# A nanobody against a DUF559 domain-containing protein

The surface this nanobody covers is made of helices, neighbouring strands and loops, with charged side chains set among hydrophobic ones. It belongs to a DUF559 domain-containing protein from Alphaproteobacteria. None of these designs was made or assayed; all structures and binding effects are computed.

Target sequence: MVEKRLTGTARKLRGDPTEAEKMLWTRLRAGQIDGFKFVRQFPIGAHVADFACRGARLVIELDGGQHASSDSDAPRTALIEAHGYRVIRFWNHDVLANMDGVLESIRAELMLARNRGPLLP

Starting nanobody: EVQLVESGGRLVRTGGSLRLSCAASGSTSTIYIVGWFRQAPGKEREVVALIGWKSGETWHADFVKGRFTISRDNAKNTVYLQMNSLKPEDTAVYYCAAFVVINPGPYWGQGTQVTVSS

This is the structural model for those sequences.
């Protein structure tokens, strides 16, 4: 029931993705980064994350989506973390102008996640 | 801005130990991950170890696993690389890098030379 409401929100965002979301997806999709699988518009609690990798418990959010307001970041981060996910955020400008730096940051976080594997069931 | 200063690199014998330090200053609240990288002459820079700035979670490359340990001193904004059982192939310039969430891309220190002799 909660997932159906979140799915409707996820569909809306998927229908009109920003240019930054489109560009980042071309680099995340199909396991391109060390085999890690990402999905777009991932429902988590009452929110929809821009991208998620369940295997690494990593959420990526871009500024310019549903979290463009700074007043929503702390509660959204707390909710995502309560579900066992880490959150990393990037400005849309950085995705568009500095994709290499964005991808290096994502890769570093995924490497940390691999070490978590023995501690996670 | 984040500034990183590495120290501790020197000449050591095979089998020896060495601890590298990376002192971070400036906008350290923007740091997400700190890592140690190395570059030997004629080779590409490679990641050695990573540590989550707040979490303290670590990752080590397979070629150093069991020999090198990354750690952080929360009070000093300093990240360490303890290097044990050193081999000549560990000879390289070692770089500390900070990954930040605003204006991303690693910020590099100047590097510190580690030389392991036979």
């Amino acid at each position: 029931m909660v997932e159906k409401r979140l799915t409707g929100t996820a569909r809306k965002l998927r229908g009109d993705p920003t240019e930054a979301e489109k560009m980042l997806w071309t680099r995340l999709r199909a396991g391109q980064i060390d085999g890690f699988k990402f999905v777009r518009q991932f429902p988590i609690g009452a929110h929809v994350a821009d991208f998620a990798c369940r295997g690494a418990r990593l959420v990526i959010e871009l500024d310019g989506g549903q979290h463009a307001s700074s007043d929503s970041d702390a509660p959204r981060t707390a909710l995502i973390e309560a579900h066992g996910y880490r959150v990393i955020r990037f400005w849309n400008h950085d995705v568009l102008a500095n994709m290499d730096g964005v991808l290096e940051s994502i890769r570093a976080e995924l490497m940390l996640a691999r070490n978590r594997g023995p501690l996670l069931p | 801005e984040v500034q990183l200063v590495e120290s501790g690199g020197r000449l050591v014998r095979t089998g020896g130990s060495l601890r590298l330090s990376c002192a971070a200053s400036g906008s350290t609240s923007t740091i997400y991950i700190v890592g140690w990288f190395r570059q030997a002459p004629g080779k590409e820079r490679e990641v050695v170890a990573l540590i989550g700035w707040k979490s303290g979670e670590t990752w080590h490359a397979d070629f150093v696993k069991g020999r090198f340990t990354i750690s952080r001193d929360n009070a000093k904004n300093t990240v360490y690389l303890q290097m044990n059982s050193l081999k000549p192939e560990d000879t390289a310039v070692y770089y500390c890098a900070a990954f930040v969430v605003i204006n991303p891309g690693p910020y590099w220190g100047q590097g510190t030379q580690v030389t392991v002799s036979s």

Numbering is sequential along each chain, not by an antibody scheme. Each round makes one change to the parent, the best nanobody so far.

## Round 1: G52W

What happens when Gly52 in CDR2 becomes tryptophan?

Prediction: G52W is expected to reduce affinity sharply, and the parent stays. Gly52 only grazes target Leu112. The variant cannot be placed reliably on the target, so a lack of room for the large ring is only an inference.

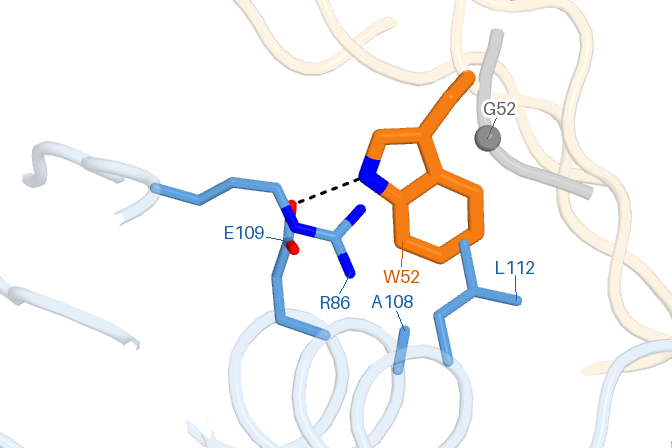
G52W near target Arg86, Ala108, Glu109 and Leu112, with the old side chain gray, the new one orange and target residues blue. Each close-up shows one of several predicted models, with close polar atoms joined by dashes; only those that persist from model to model count as bonds in the text.

## Round 2: G105S

How does serine fare in place of CDR3's Gly105?

Prediction: The G105S variant is predicted to bind far more weakly and is dropped. Gly105 lightly touches target Gly101 and Ser105. With serine there is no dependable model of the complex to explain the loss.

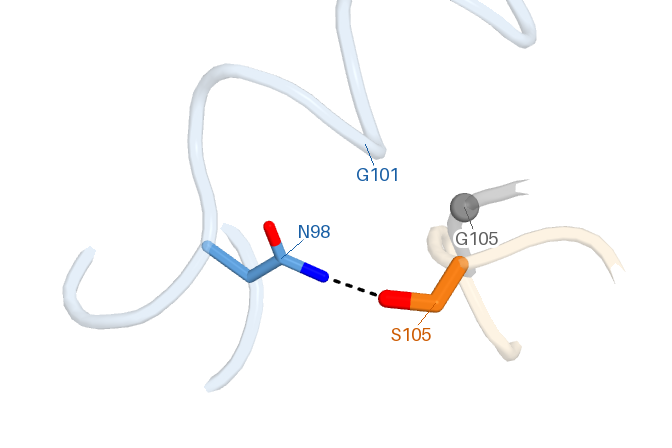
G105S near target Asn98 and Gly101.

## Round 3: Y32S

What if Tyr32 in CDR1 shrinks to serine?

Prediction: Y32S is expected to enhance affinity greatly, giving a new parent. Tyrosine lies against target Ile88 and Glu109, whereas serine only brushes target Arg86 and Glu109. A gain despite less contact suggests that the rigid aromatic ring suits this partly charged site poorly.

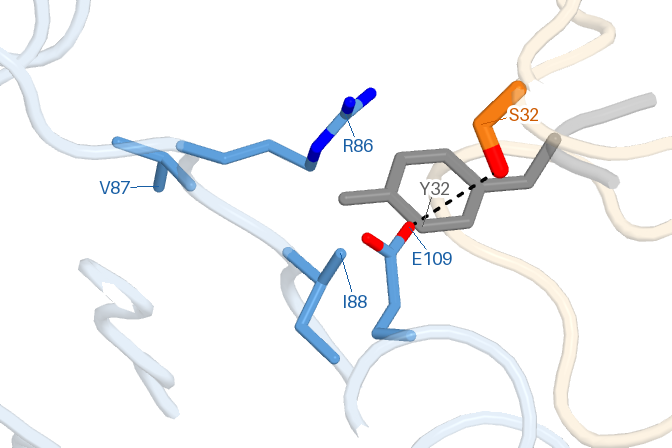
Y32S beside target Arg86, Ile88 and Glu109.

## Round 4: V101Q

Does glutamine in place of CDR3's Val101 matter?

Prediction: V101Q leaves expected affinity about the same and is not kept. Valine has no lasting target contact, while glutamine rests on target Ile88 and hydrogen-bonds to the backbone of target Arg89. Other CDR3 contacts both form and break, perhaps cancelling any benefit.

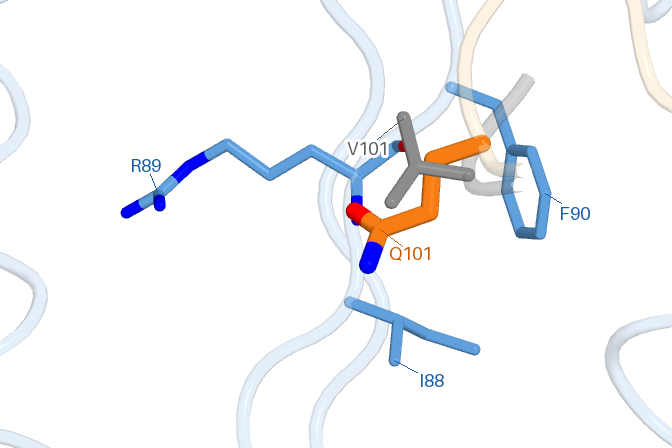
V101Q near target Ile88, Arg89 and Phe90, with the old binder overlaid on the new pose.

## Round 5: E57W

What follows from replacing CDR2's Glu57 with tryptophan?

Prediction: With E57W, the nanobody is predicted to bind much more weakly, so the parent stands. A salt bridge to target Arg116 gives way to packing against target Arg86, Leu112 and Arg116. CDR3 contacts also shift, and binder Gly105 loses its backbone hydrogen bonds, suggesting that the bulky ring disturbs the wider fit.

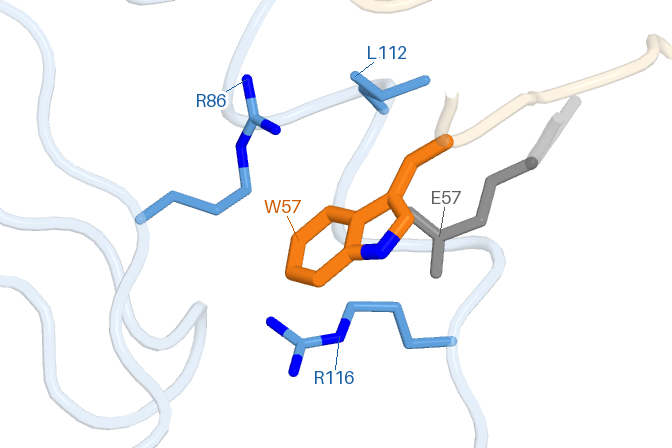
E57W among target Arg86, Leu112 and Arg116.

## Round 6: G105L

What does leucine do at binder position 105?

Prediction: G105L is expected to reduce affinity greatly and is discarded. In this parent, the Gly105 backbone hydrogen-bonds to target Gly101 and Ser105. Leucine instead leans on target Asp94, while binder Trp59 and Ile102 lose packing contacts. It may push the loop out of position.

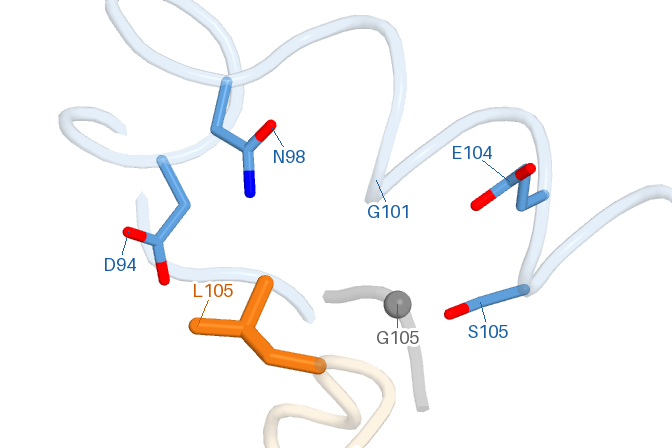
G105L near target Asp94, Asn98, Gly101 and Ser105.

## Round 7: P104G

How does glycine compare with Pro104 in CDR3?

Prediction: The P104G variant is predicted to bind more weakly, so proline stays. Its ring nestles against target Phe90, Asp94, Gly101 and Val102, which glycine hardly reaches. Binder Gly105 and Pro106 lose contacts too, although binder Arg45 gains a salt bridge to target Glu104. Proline probably both fills space and stiffens the loop.

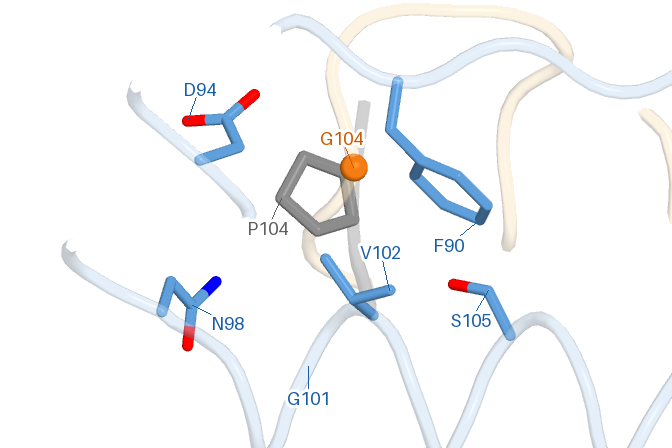
P104G against target Phe90, Asp94, Gly101 and Val102.

## Round 8: S32R

What if CDR1's Ser32 becomes arginine?

Prediction: S32R is expected to enhance affinity and is carried forward. Where serine made only glancing contact, arginine lies along target Ile88 and forms a salt bridge with target Glu109. This combination of hydrophobic stem and positive tip plausibly outweighs the packing lost at binder Glu57 and Ile102.

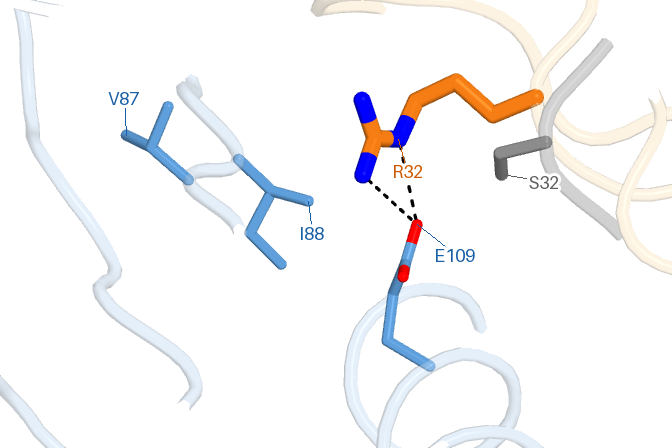
S32R beside target Val87, Ile88 and Glu109.

## Round 9: G105T

How does threonine fare at binder position 105?

Prediction: The G105T variant is predicted to bind about as tightly as the parent, which is retained. Glycine's backbone hydrogen bonds to target Gly101 and Ser105 are exchanged for a hydrogen bond to target Asn98, and binder Arg32 now bonds to target Ser105. These gains may compensate, so glycine is not indispensable in this parent.

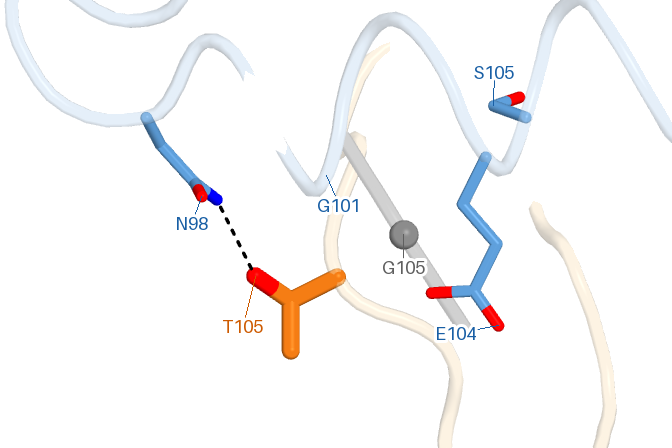
G105T near target Asn98, Gly101, Glu104 and Ser105.

## Round 10: P106H

What is the effect of histidine in place of CDR3's Pro106?

Prediction: P106H is expected to reduce affinity steeply and is set aside. Both residues rest against target Glu104, but with histidine, binder Gly105 loses its backbone hydrogen bonds and binder Arg32 approaches the like-charged target Arg86. Proline's value may lie in shaping the loop.

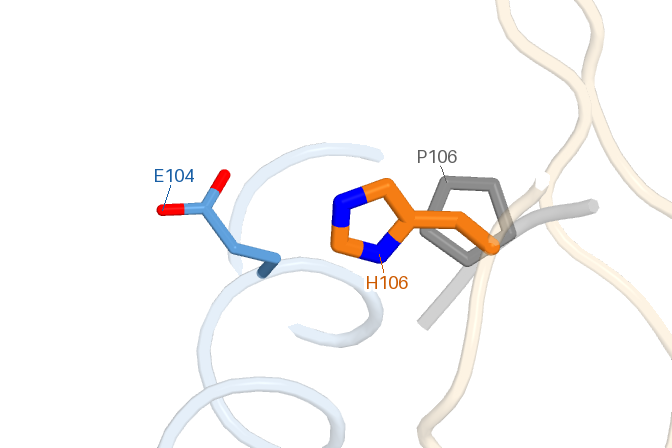
P106H beside target Glu104.

## Round 11: E57D

Does shortening binder Glu57 to aspartate make a difference?

Prediction: Expected affinity is essentially unchanged by E57D, and glutamate stays. In this parent it forms a salt bridge with target Arg86, while aspartate merely skims target Leu112 and Arg116. The bridge therefore seems to contribute little.

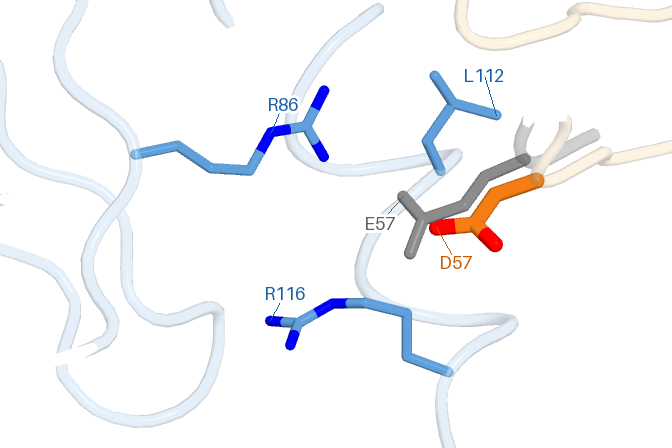
E57D among target Arg86, Leu112 and Arg116.

## Round 12: I102R

What happens when arginine replaces Ile102 in CDR3?

Prediction: The I102R variant is predicted to bind more tightly and becomes the parent. Arginine keeps isoleucine's contact with target Trp91, adds packing against target Arg89 and forms salt bridges with target Asp63 and Asp73. These acids apparently outweigh repulsion from Arg89. The backbone of binder Asn103 also gains a hydrogen bond to target Ser105.

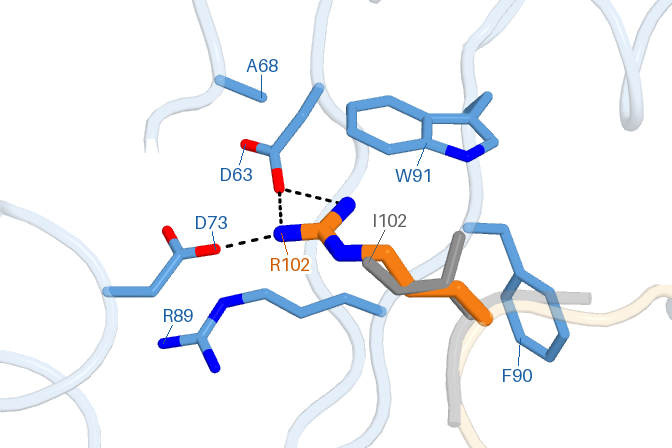
I102R among target Asp63, Asp73, Arg89 and Trp91.

## Round 13: I33R

What happens when arginine replaces Ile33 in CDR1?

Prediction: I33R is expected to reduce affinity severely, so isoleucine remains. It sits against target Ala108, Glu109 and Leu112, whereas the variant yields no trustworthy placement. A long, charged side chain probably fits this largely hydrophobic patch badly.

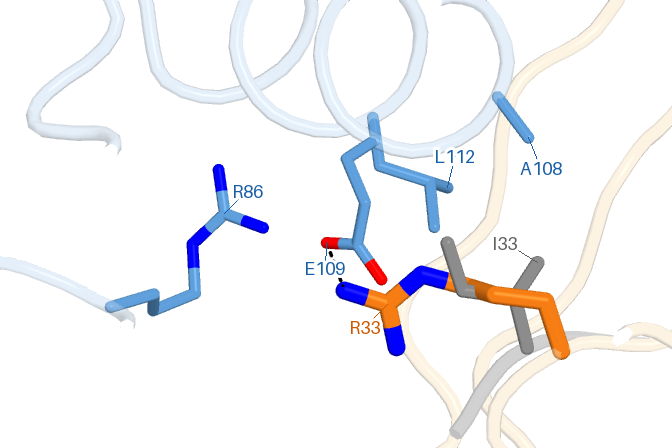
I33R near target Arg86, Ala108, Glu109 and Leu112.

## Round 14: K54N

How does asparagine compare with CDR2's Lys54?

Prediction: K54N has no appreciable effect on predicted binding and is not adopted. Neither residue holds a contact with the target, which likely explains the indifference.

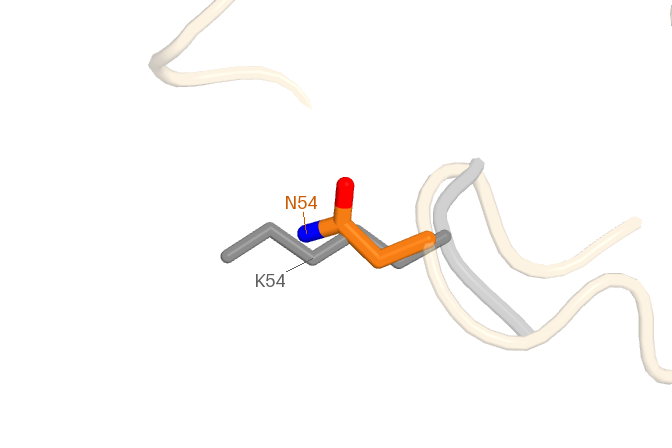
K54N, with no target residue close enough to draw.

## Round 15: W59V

What if Trp59 in CDR2 becomes valine?

Prediction: The W59V variant is expected to bind about as well, leaving the parent in place. Valine keeps tryptophan's contacts with target Met111 and Leu112 and also meets target Asn115. A smaller hydrophobic side chain appears sufficient.

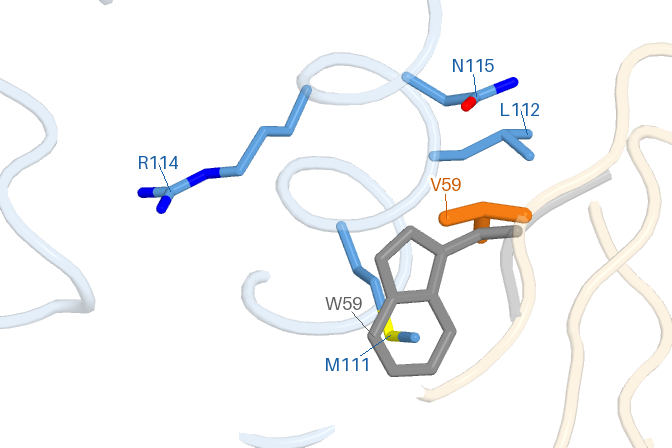
W59V beside target Met111, Leu112 and Asn115.

## Round 16: P104T

What does threonine do in place of binder Pro104?

Prediction: With P104T, the nanobody is predicted to bind far more weakly, and the parent holds. Proline fits against target Asp94, Asn98, Gly101 and Val102. Threonine still touches Asp94 and Asn98, and hydrogen-bonds to Asn98 and the Val102 backbone. However, binder Gly105 loses its backbone bonds and binder Trp59 leaves target Leu112, again suggesting that proline maintains the loop's shape.

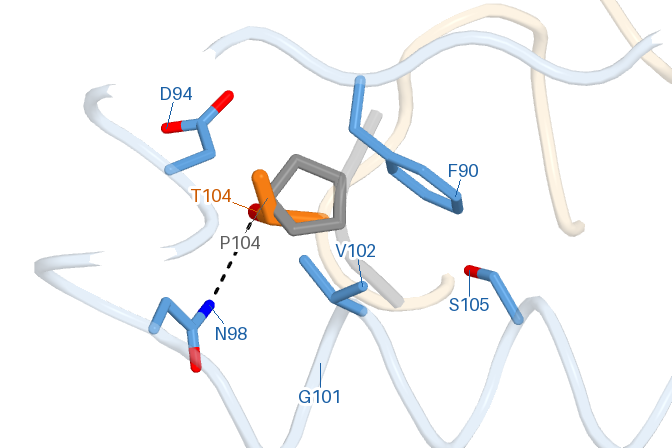
P104T against target Asp94, Asn98, Gly101 and Val102.

## Y32R+I102R

The best design in the series carries Y32R+I102R, with position 32 passing through serine. It is predicted to bind far more tightly than the start, and its interface is modelled with confidence.

Final nanobody: EVQLVESGGRLVRTGGSLRLSCAASGSTSTIRIVGWFRQAPGKEREVVALIGWKSGETWHADFVKGRFTISRDNAKNTVYLQMNSLKPEDTAVYYCAAFVVRNPGPYWGQGTQVTVSS

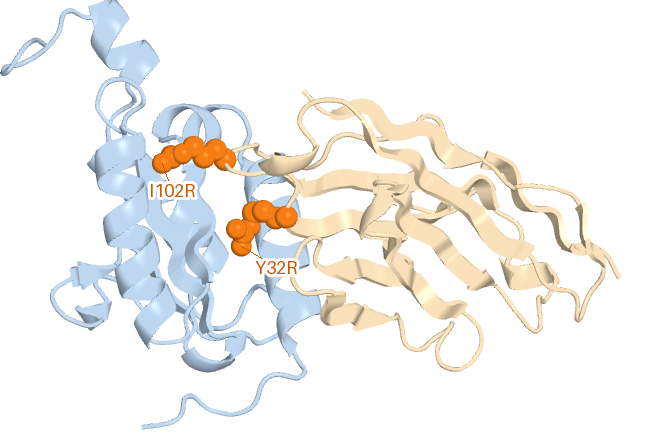
The final complex, with the target pale blue, the binder pale orange and side chains that differ from the start as orange spheres.

## What does this target want from a binder?

The predictions favor arginine where it can both pack and reach an acid: binder Arg32 at target Ile88 and Glu109, and binder Arg102 at target Trp91, Asp63 and Asp73.

They also favor hydrophobic cover for target Ala108, Met111 and Leu112, supplied by binder Ile33, Leu50, Trp59 and Phe99. Valine serves as well at 59, while Leu50 and Phe99 were never varied. In CDR3, prolines are preferred at 104 and 106, with glycine or threonine between them. Either acid suits binder position 57, and positions 54 and 101 tolerate the changes tried.

On the binder, the predictions argue against tyrosine at 32, arginine at 33, tryptophan at 52 or 57, serine or leucine at 105, and giving up either CDR3 proline, even for new hydrogen bonds.